The target is an ester cyclase from Actinomycetes.

Target sequence: MDSSRDGRALGPRELGPRILDDLWNRRDVGVIDRHFGSEVVTHLPLPGQPVIKGTPGLRKLAEDMFAALPDLAYRAVEVVAAGDKVLVRGELTGTQRGFLMGIPPTGRSTRLTEHVILRFDGDRVVEMWQQADYLSVLSQLGITPPEGAGPLGTVAHTFRTVGRLGGLAVRDRIRQRKAAAR

Starting binder sequence: PSAAELLKDLLLAIAYGIVEKNPDDPDARRFAEALVTIALYVALHKDDLSPEEVFRQYQRFMDFANR

Structure prediction before any mutation:
Amino acid sequence: MDSSRDGRALGPRELGPRILDDLWNRRDVGVIDRHFGSEVVTHLPLPGQPVIKGTPGLRKLAEDMFAALPDLAYRAVEVVAAGDKVLVRGELTGTQRGFLMGIPPTGRSTRLTEHVILRFDGDRVVEMWQQADYLSVLSQLGITPPEGAGPLGTVAHTFRTVGRLGGLAVRDRIRQRKAAAR
Amino acid sequence: PSAAELLKDLLLAIAYGIVEKNPDDPDARRFAEALVTIALYVALHKDDLSPEEVFRQYQRFMDFANR
Repeated sequence: MDSSRDGRALGPRELGPRILDDLWNRRDVGVIDRHFGSEVVTHLPLPGQPVIKGTPGLRKLAEDMFAALPDLAYRAVEVVAAGDKVLVRGELTGTQRGFLMGIPPTGRSTRLTEHVILRFDGDRVVEMWQQADYLSVLSQLGITPPEGAGPLGTVAHTFRTVGRLGGLAVRDRIRQRKAAAR
Repeated sequence: PSAAELLKDLLLAIAYGIVEKNPDDPDARRFAEALVTIALYVALHKDDLSPEEVFRQYQRFMDFANR
């Protein structure tokens, strides 16, 4: 007779959302070492770094997110499991106080909706795929041109935006130097 | 050209200019890389470039920046 879960390992459906909640809401980067294979492969929808191999790179990604969004909050909205995979549809929110996607801190609030697929081998994640609406994030940060802009409006917006981001980057460098000098 | 295509082309041109003018400045390099990332993400999302072409253009920028 099997009466309860006496020390039995959780499956992907239970582990997936718990891992993401522990990571993002409790800022527990140690979950990466406990629940990910050391050779985990992470697929991101970003140019330049579409694949991260190993747990050190994944820890760096998480630490960069916390630096960018000190008030980061995560909510799992939907969980669908099949075999050794779980899909978690989720939402991250925060206020940009550090570099995000290479963009200097804007002080703007942002909301990112995402889908993350985790593939398990036993109780460890060995492969992960993230998709997210990063174009919406760029718009929330003021990067994309206004809807309906013509060619001249787009040119003007682009130069203003680059100038604004450059100014923000300089202000952040000055702030970091002042903090280090204390 | 579309607004997305124009944005992409201008951001790339600006990024190339930044690294050319500041070849030994790691902060300038990082900023230029961010502009390239934004440009190519917009191109990919708007179906202006294939993922393969996005990777080639990113690599082309990195080769230029490292010359």

All structures and outcomes described here are computed, and none rests on a measurement.

## Mutant 1: L10K

L10K is predicted to bind far more weakly than the starting design, which remains the working design. In binder helix 1, Leu10 lies against Val155 and Thr158 of a target helix. With lysine, the binder has no reliable modelled placement, probably because a charge is costly to bury on this largely nonpolar surface.

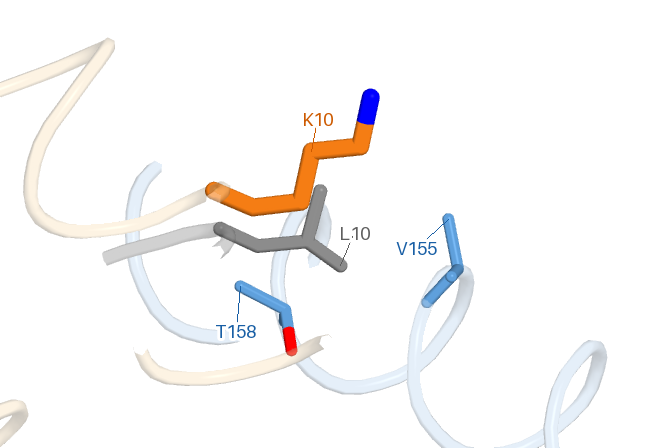
L10K is shown with target Val155 and Thr158, with the old side chain in gray, the new one in orange and target residues in blue. Here and below, any dashes link polar atoms that lie close in one sampled model; the text counts only contacts that most of the models share.

## Mutant 2: F31R/A34D

F31R/A34D ranks far lower than the working design and is dropped. In binder helix 2, Phe31 covers target Val162, Leu165 and Gly166, while Ala34 meets target Gly102. The mutant cannot be placed with confidence. Charged side chains probably suit this patch poorly, though the two effects cannot be separated.

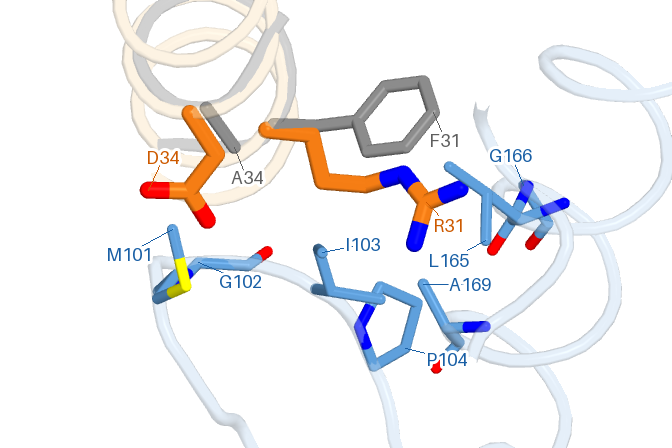
F31R/A34D is laid onto the earlier design's pose, near target Gly102, Leu165 and Gly166.

## Mutant 3: L40N

Predicted affinity is much lower with L40N, and the edit is discarded. Leu40 of binder helix 2 rests on Pro47 in a target loop, whereas the mutant's binding position is uncertain. A polar amide is likely a poor partner for the nonpolar proline ring.

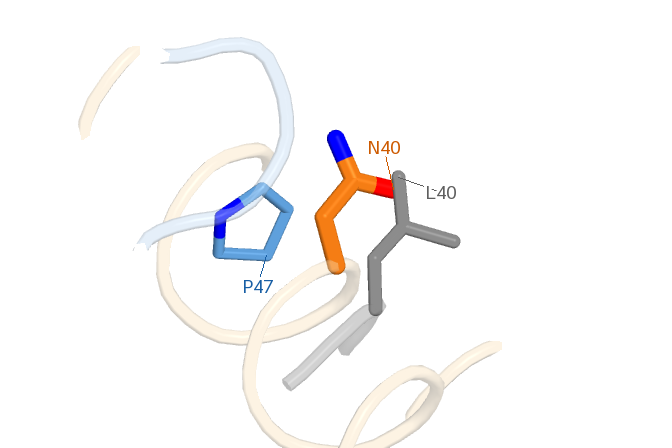
L40N is shown with target Pro47.

## Mutant 4: D25E

D25E leaves predicted binding essentially unchanged and is not adopted. Asp25, in a binder loop, only grazes target Arg173, and glutamate makes no lasting target contact. This position appears to contribute little with either acid.

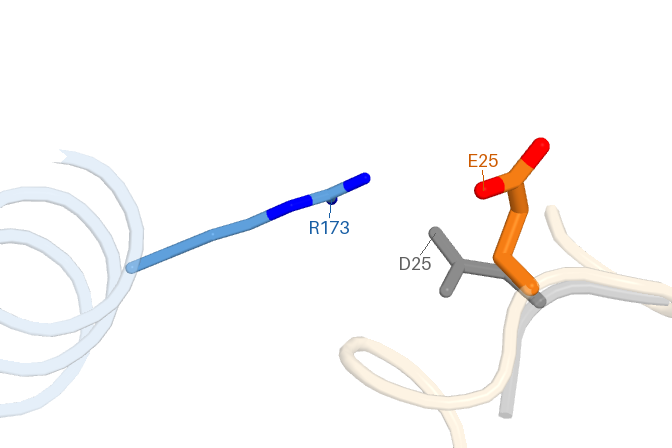
D25E is shown with target Arg173.

## Mutant 5: V42H

The V42H mutant is a poorer predicted binder, so valine stays. Val42 of binder helix 2 lightly touches target Leu135 and Leu138, and with histidine no dependable complex emerges. The larger, more polar ring may fit badly beside these leucines.

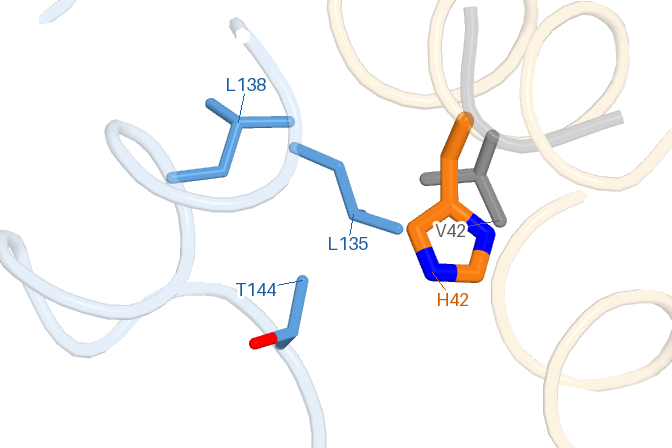
V42H is shown with target Leu135, Leu138 and Thr144.

## Mutant 6: A3L

With A3L, predicted binding is greatly reduced, and alanine is retained. Ala3, early in binder helix 1, brushes target Ala149 and Thr154. The leucine mutant has no well-defined placement, which suggests that there is little room here even for a nonpolar addition.

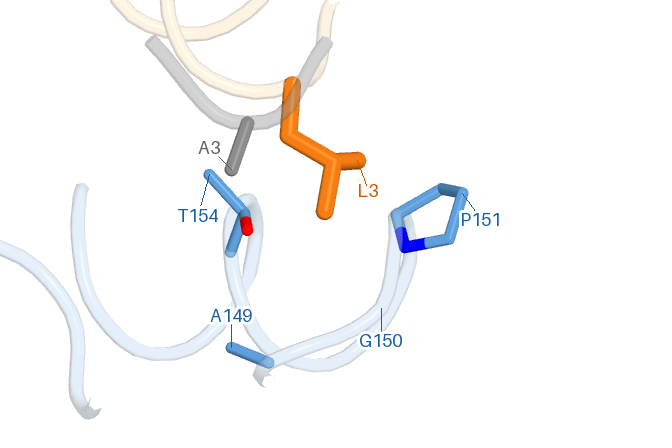
A3L is laid onto the earlier design's pose, near target Ala149, Gly150, Pro151 and Thr154.

## Mutant 7: A34M

A34M is predicted to bind far more tightly and becomes the working design. Binder Ala34 reaches only Gly102 in a target loop. Methionine keeps that contact and extends to target Pro104 and to Leu165 on a nearby target helix. Its flexible, nonpolar side chain plausibly fills space that alanine leaves empty between loop and helix.

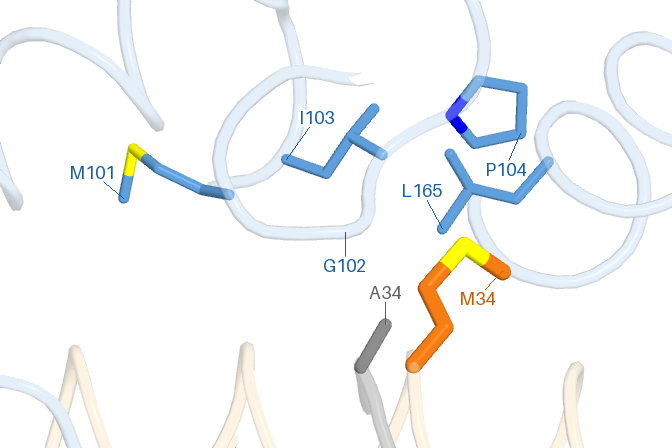
A34M is shown with target Gly102, Pro104 and Leu165.

## Mutant 8: L7F

Predicted affinity is higher with L7F, which is carried forward. Leu7 of binder helix 1 contacts target Thr144, Pro145 and Thr158. Phenylalanine keeps these and adds target Ile143, so its broad ring may cover the patch more fully.

Elsewhere, relative to the working design, binder Ile38 gains contact with target Ile143, and binder Tyr41 gains hydrogen bonds to the target backbone at Ala132 and Tyr134. Binder Tyr41 and Phe55 lose contact with target Met101 and Pro50, respectively.

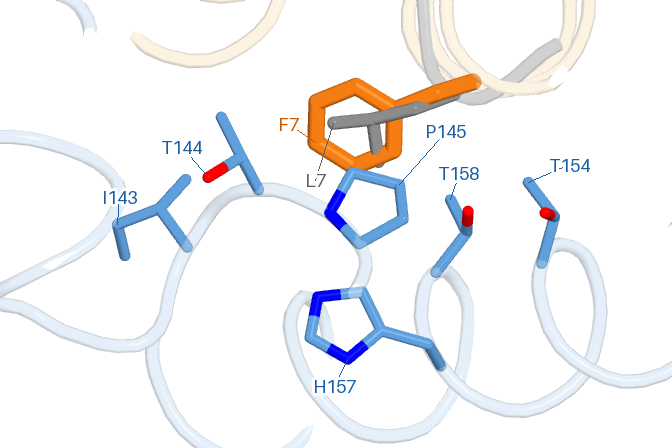
L7F is shown with target Ile143, Thr144, Pro145 and Thr158.

## Mutant 9: M34W

The M34W mutant is a much poorer predicted binder, so methionine stays. In the working design, Met34 sits against target Gly102, Ile103 and Leu165. Tryptophan keeps Gly102 but exchanges the others for target Phe99, Pro104 and Ala169. The rigid indole is probably too bulky for the space that methionine fills.

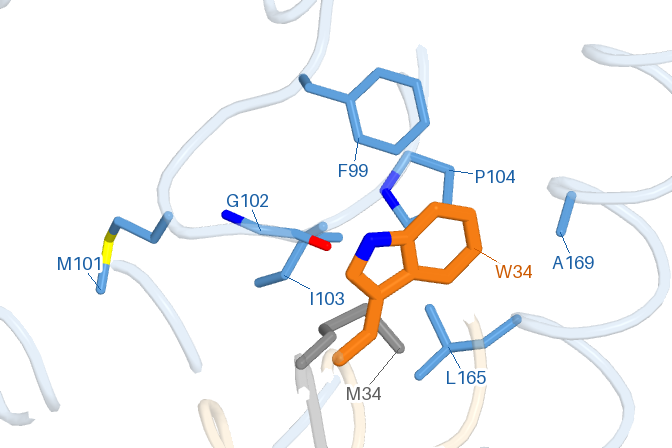
M34W is shown with target Phe99, Gly102, Ile103, Pro104, Leu165 and Ala169.

## Mutant 10: F31T/Y58L

F31T/Y58L ranks far lower and is set aside. Threonine gives up the contacts of binder Phe31 with target Val162, Leu165 and Gly166. In binder helix 3, Tyr58 lies against target Pro47 and Gly48, which leucine only skims. Both smaller side chains probably leave surface uncovered, but neither edit is tested alone.

Binder Tyr41 also loses its hydrogen bonds to the target backbone, and binder Ile38 parts from target Leu138. New contacts of binder Phe7 with target His157 and binder Tyr41 with target Met101 evidently do not compensate.

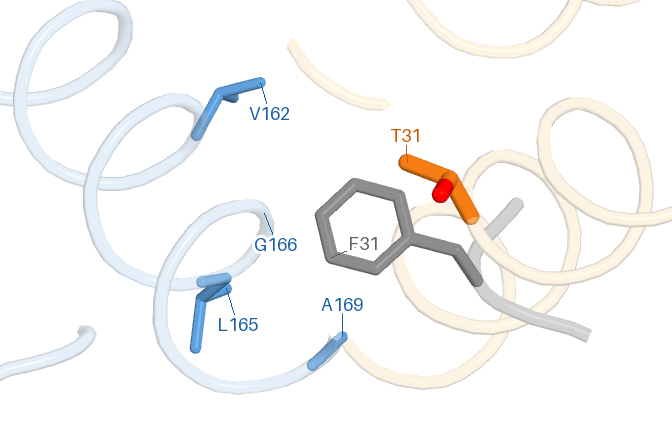
F31T is shown with target Val162, Leu165, Gly166 and Ala169.

## Mutant 11: F55Q

Predicted binding is improved by F55Q, and the edit joins the working design. Phe55 of binder helix 3 makes only glancing contact with target Pro47, and glutamine has no consistent target partner in this mutant. The contacts do not explain the gain.

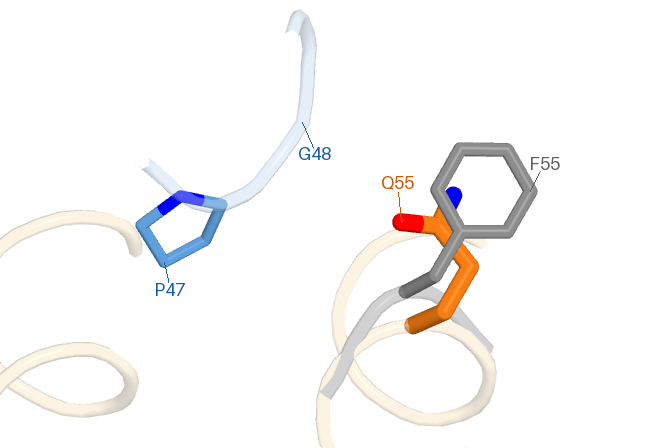
F55Q is shown with target Pro47 and Gly48.

## Mutant 12: Y41I/D48L

Y41I/D48L is predicted to bind more tightly, and both edits are kept. Like tyrosine, Ile41 in binder helix 2 contacts target Leu46, Pro47 and Tyr134, but it trades target Leu135 for Leu138 and loses the hydrogen bonds to the backbone of target Ala132 and Tyr134. Binder loop position 48 has no stable target contact before or after.

Binder His45 now hydrogen bonds to the backbone of target Ala132 and rests on target Tyr134, while binder Gln55 bonds to the backbone of target Leu46. Binder Leu6 loses contact with target Val155. The new hydrogen bonds may make up for those of tyrosine, although the gain cannot be assigned to either edit.

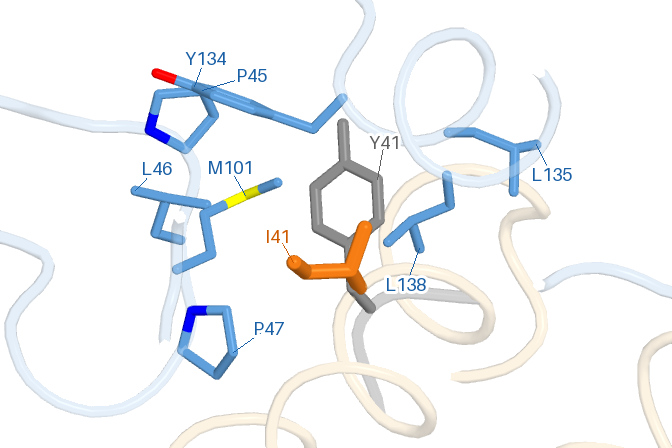
Y41I is shown with target Leu46, Pro47, Tyr134, Leu135 and Leu138.

## Mutant 13: H45L

Predicted affinity is lower with H45L, so histidine remains in binder helix 2. Leucine preserves the packing against target Tyr134 and Leu135, but its side chain cannot hydrogen bond to the backbone of target Ala132. Binder Ile41 also loses contact with target Tyr134. The missing hydrogen bond is a likely cause of the decline.

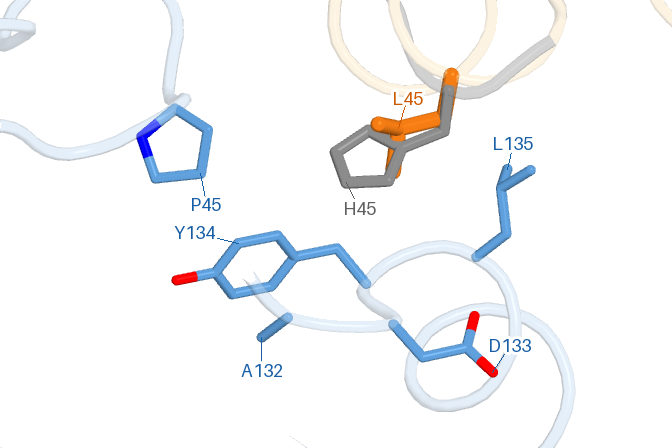
H45L is shown with target Ala132, Tyr134 and Leu135.

## Mutant 14: L35A

L35A ranks about level with the working design and is not taken up. Leu35 of binder helix 2 touches target Val162, which alanine does not reach. Binder Phe7 and Leu10 pick up target His157 and Phe159, respectively, while binder Leu11 loses target Thr158. The Leu35 contact seems either dispensable or offset by these shifts.

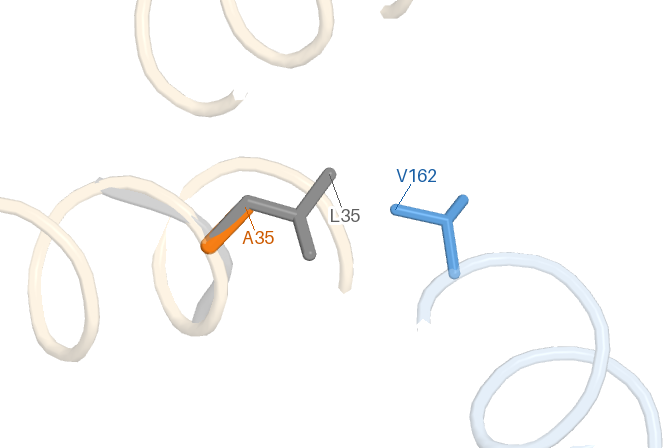
L35A is shown with target Val162.

## Mutant 15: L44F

Predicted affinity is about the same with L44F, and leucine stays. Leu44 of binder helix 2 meets target Pro45, whereas phenylalanine has no persistent target contact. That packing therefore appears to matter little.

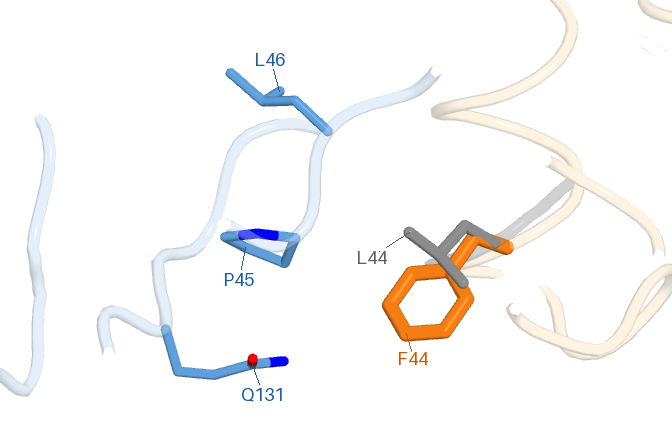
L44F is shown with target Pro45, Leu46 and Gln131.

## Mutant 16: D27E

The D27E mutant is a comparable predicted binder and is not carried forward. From binder helix 2, both Asp27 and Glu27 lie against target Arg173 and form a salt bridge with it. The flexible arginine can presumably accommodate either length of acid.

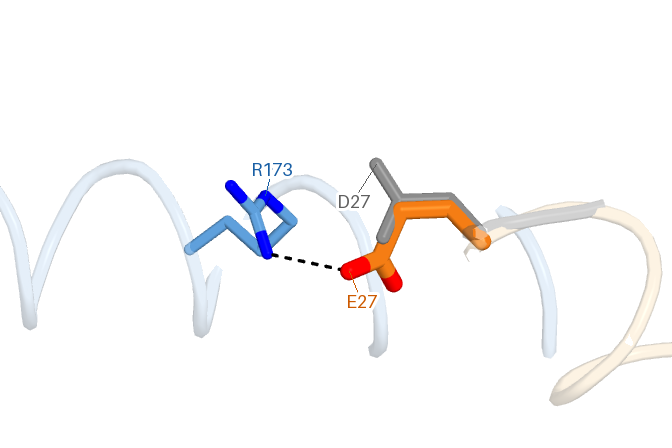
D27E is shown with target Arg173.

## Mutant 17: T37S

With T37S, predicted binding is about unchanged, so threonine is retained. Thr37 of binder helix 2 makes marginal contact with target Pro47 and Met101, and serine grazes only Pro47. The lost methyl group apparently contributes little.

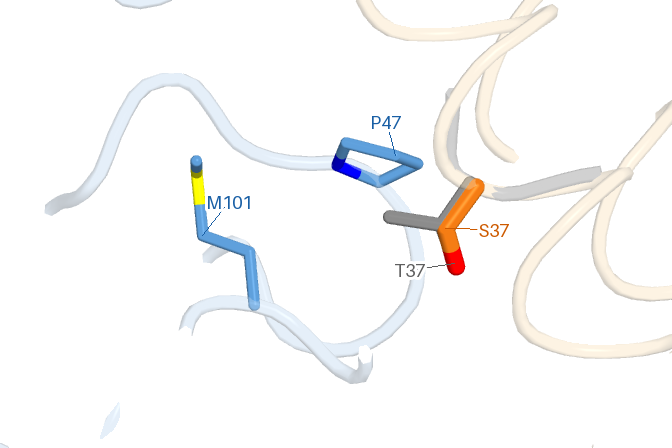
T37S is shown with target Pro47 and Met101.

## Mutant 18: F7I/V54L

F7I/V54L is predicted to bind more weakly, and neither edit is kept. Compared with binder Phe7, isoleucine retains target Pro145 and gains Thr154, but loses Ile143, Thr144 and Thr158. In binder helix 3, Val54 and Leu54 both contact target Pro47. Binder Leu10 and Thr37 gain packing against target Phe159 and Pro47, respectively. Reduced coverage at binder position 7 is a plausible cause, but the pair does not isolate it.

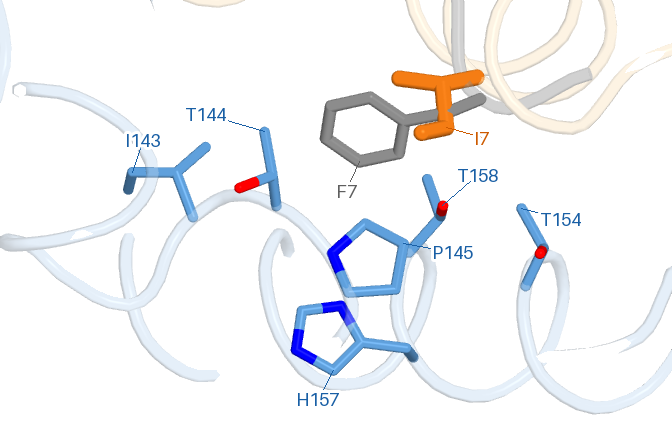
F7I is shown with target Ile143, Thr144, Pro145, Thr154 and Thr158.

## Final design

The best design is mutant 12, which carries L7F/A34M/Y41I/D48L/F55Q. It ranks far higher than the starting design, and its interface is predicted with confidence.

Final binder sequence: PSAAELFKDLLLAIAYGIVEKNPDDPDARRFAEMLVTIALIVALHKDLLSPEEVQRQYQRFMDFANR

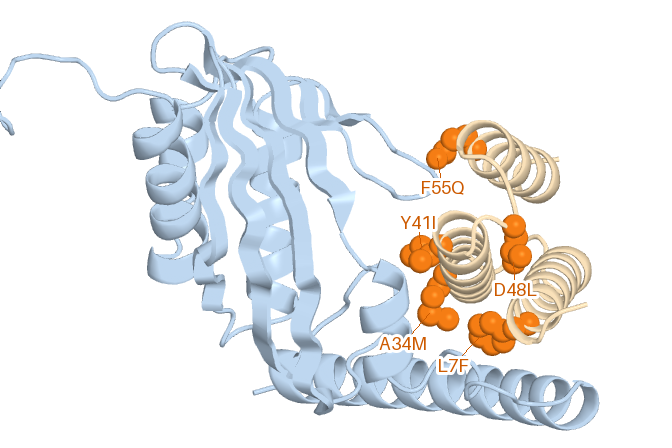
The whole final complex is shown with the target in pale blue, the binder in pale orange and side chains that differ from the start as orange spheres.

## What the target wants from a binder

The predictions favor a mostly nonpolar binder face with carefully matched side-chain sizes. Along the target helix bearing Thr158, Val162 and Leu165 and its neighboring loops, they favor an aromatic ring at binder position 7, leucine at 10 and flexible methionine at 34. Binder Phe31 also appears important, though it is changed only in paired edits. Around target Pro47 and Tyr134, nonpolar Leu40 and Ile41 of the binder supply packing, with Val54 and Tyr58 also meeting the proline.

The favored polar side chains reach the target backbone: binder His45 bonds to Ala132 and, in the final model, binder Gln55 to Leu46 and Gly48. Either acid at binder position 27 pairs with target Arg173. Binder positions 25, 35, 37 and 44 tolerate the edits tried.

The predictions argue against lysine at binder position 10, polar replacements at 40 and 42, added bulk at 3, tryptophan at 34 and loss of the hydrogen bond at 45. They also disfavor charging positions 31 and 34 together or shrinking 31 and 58 together.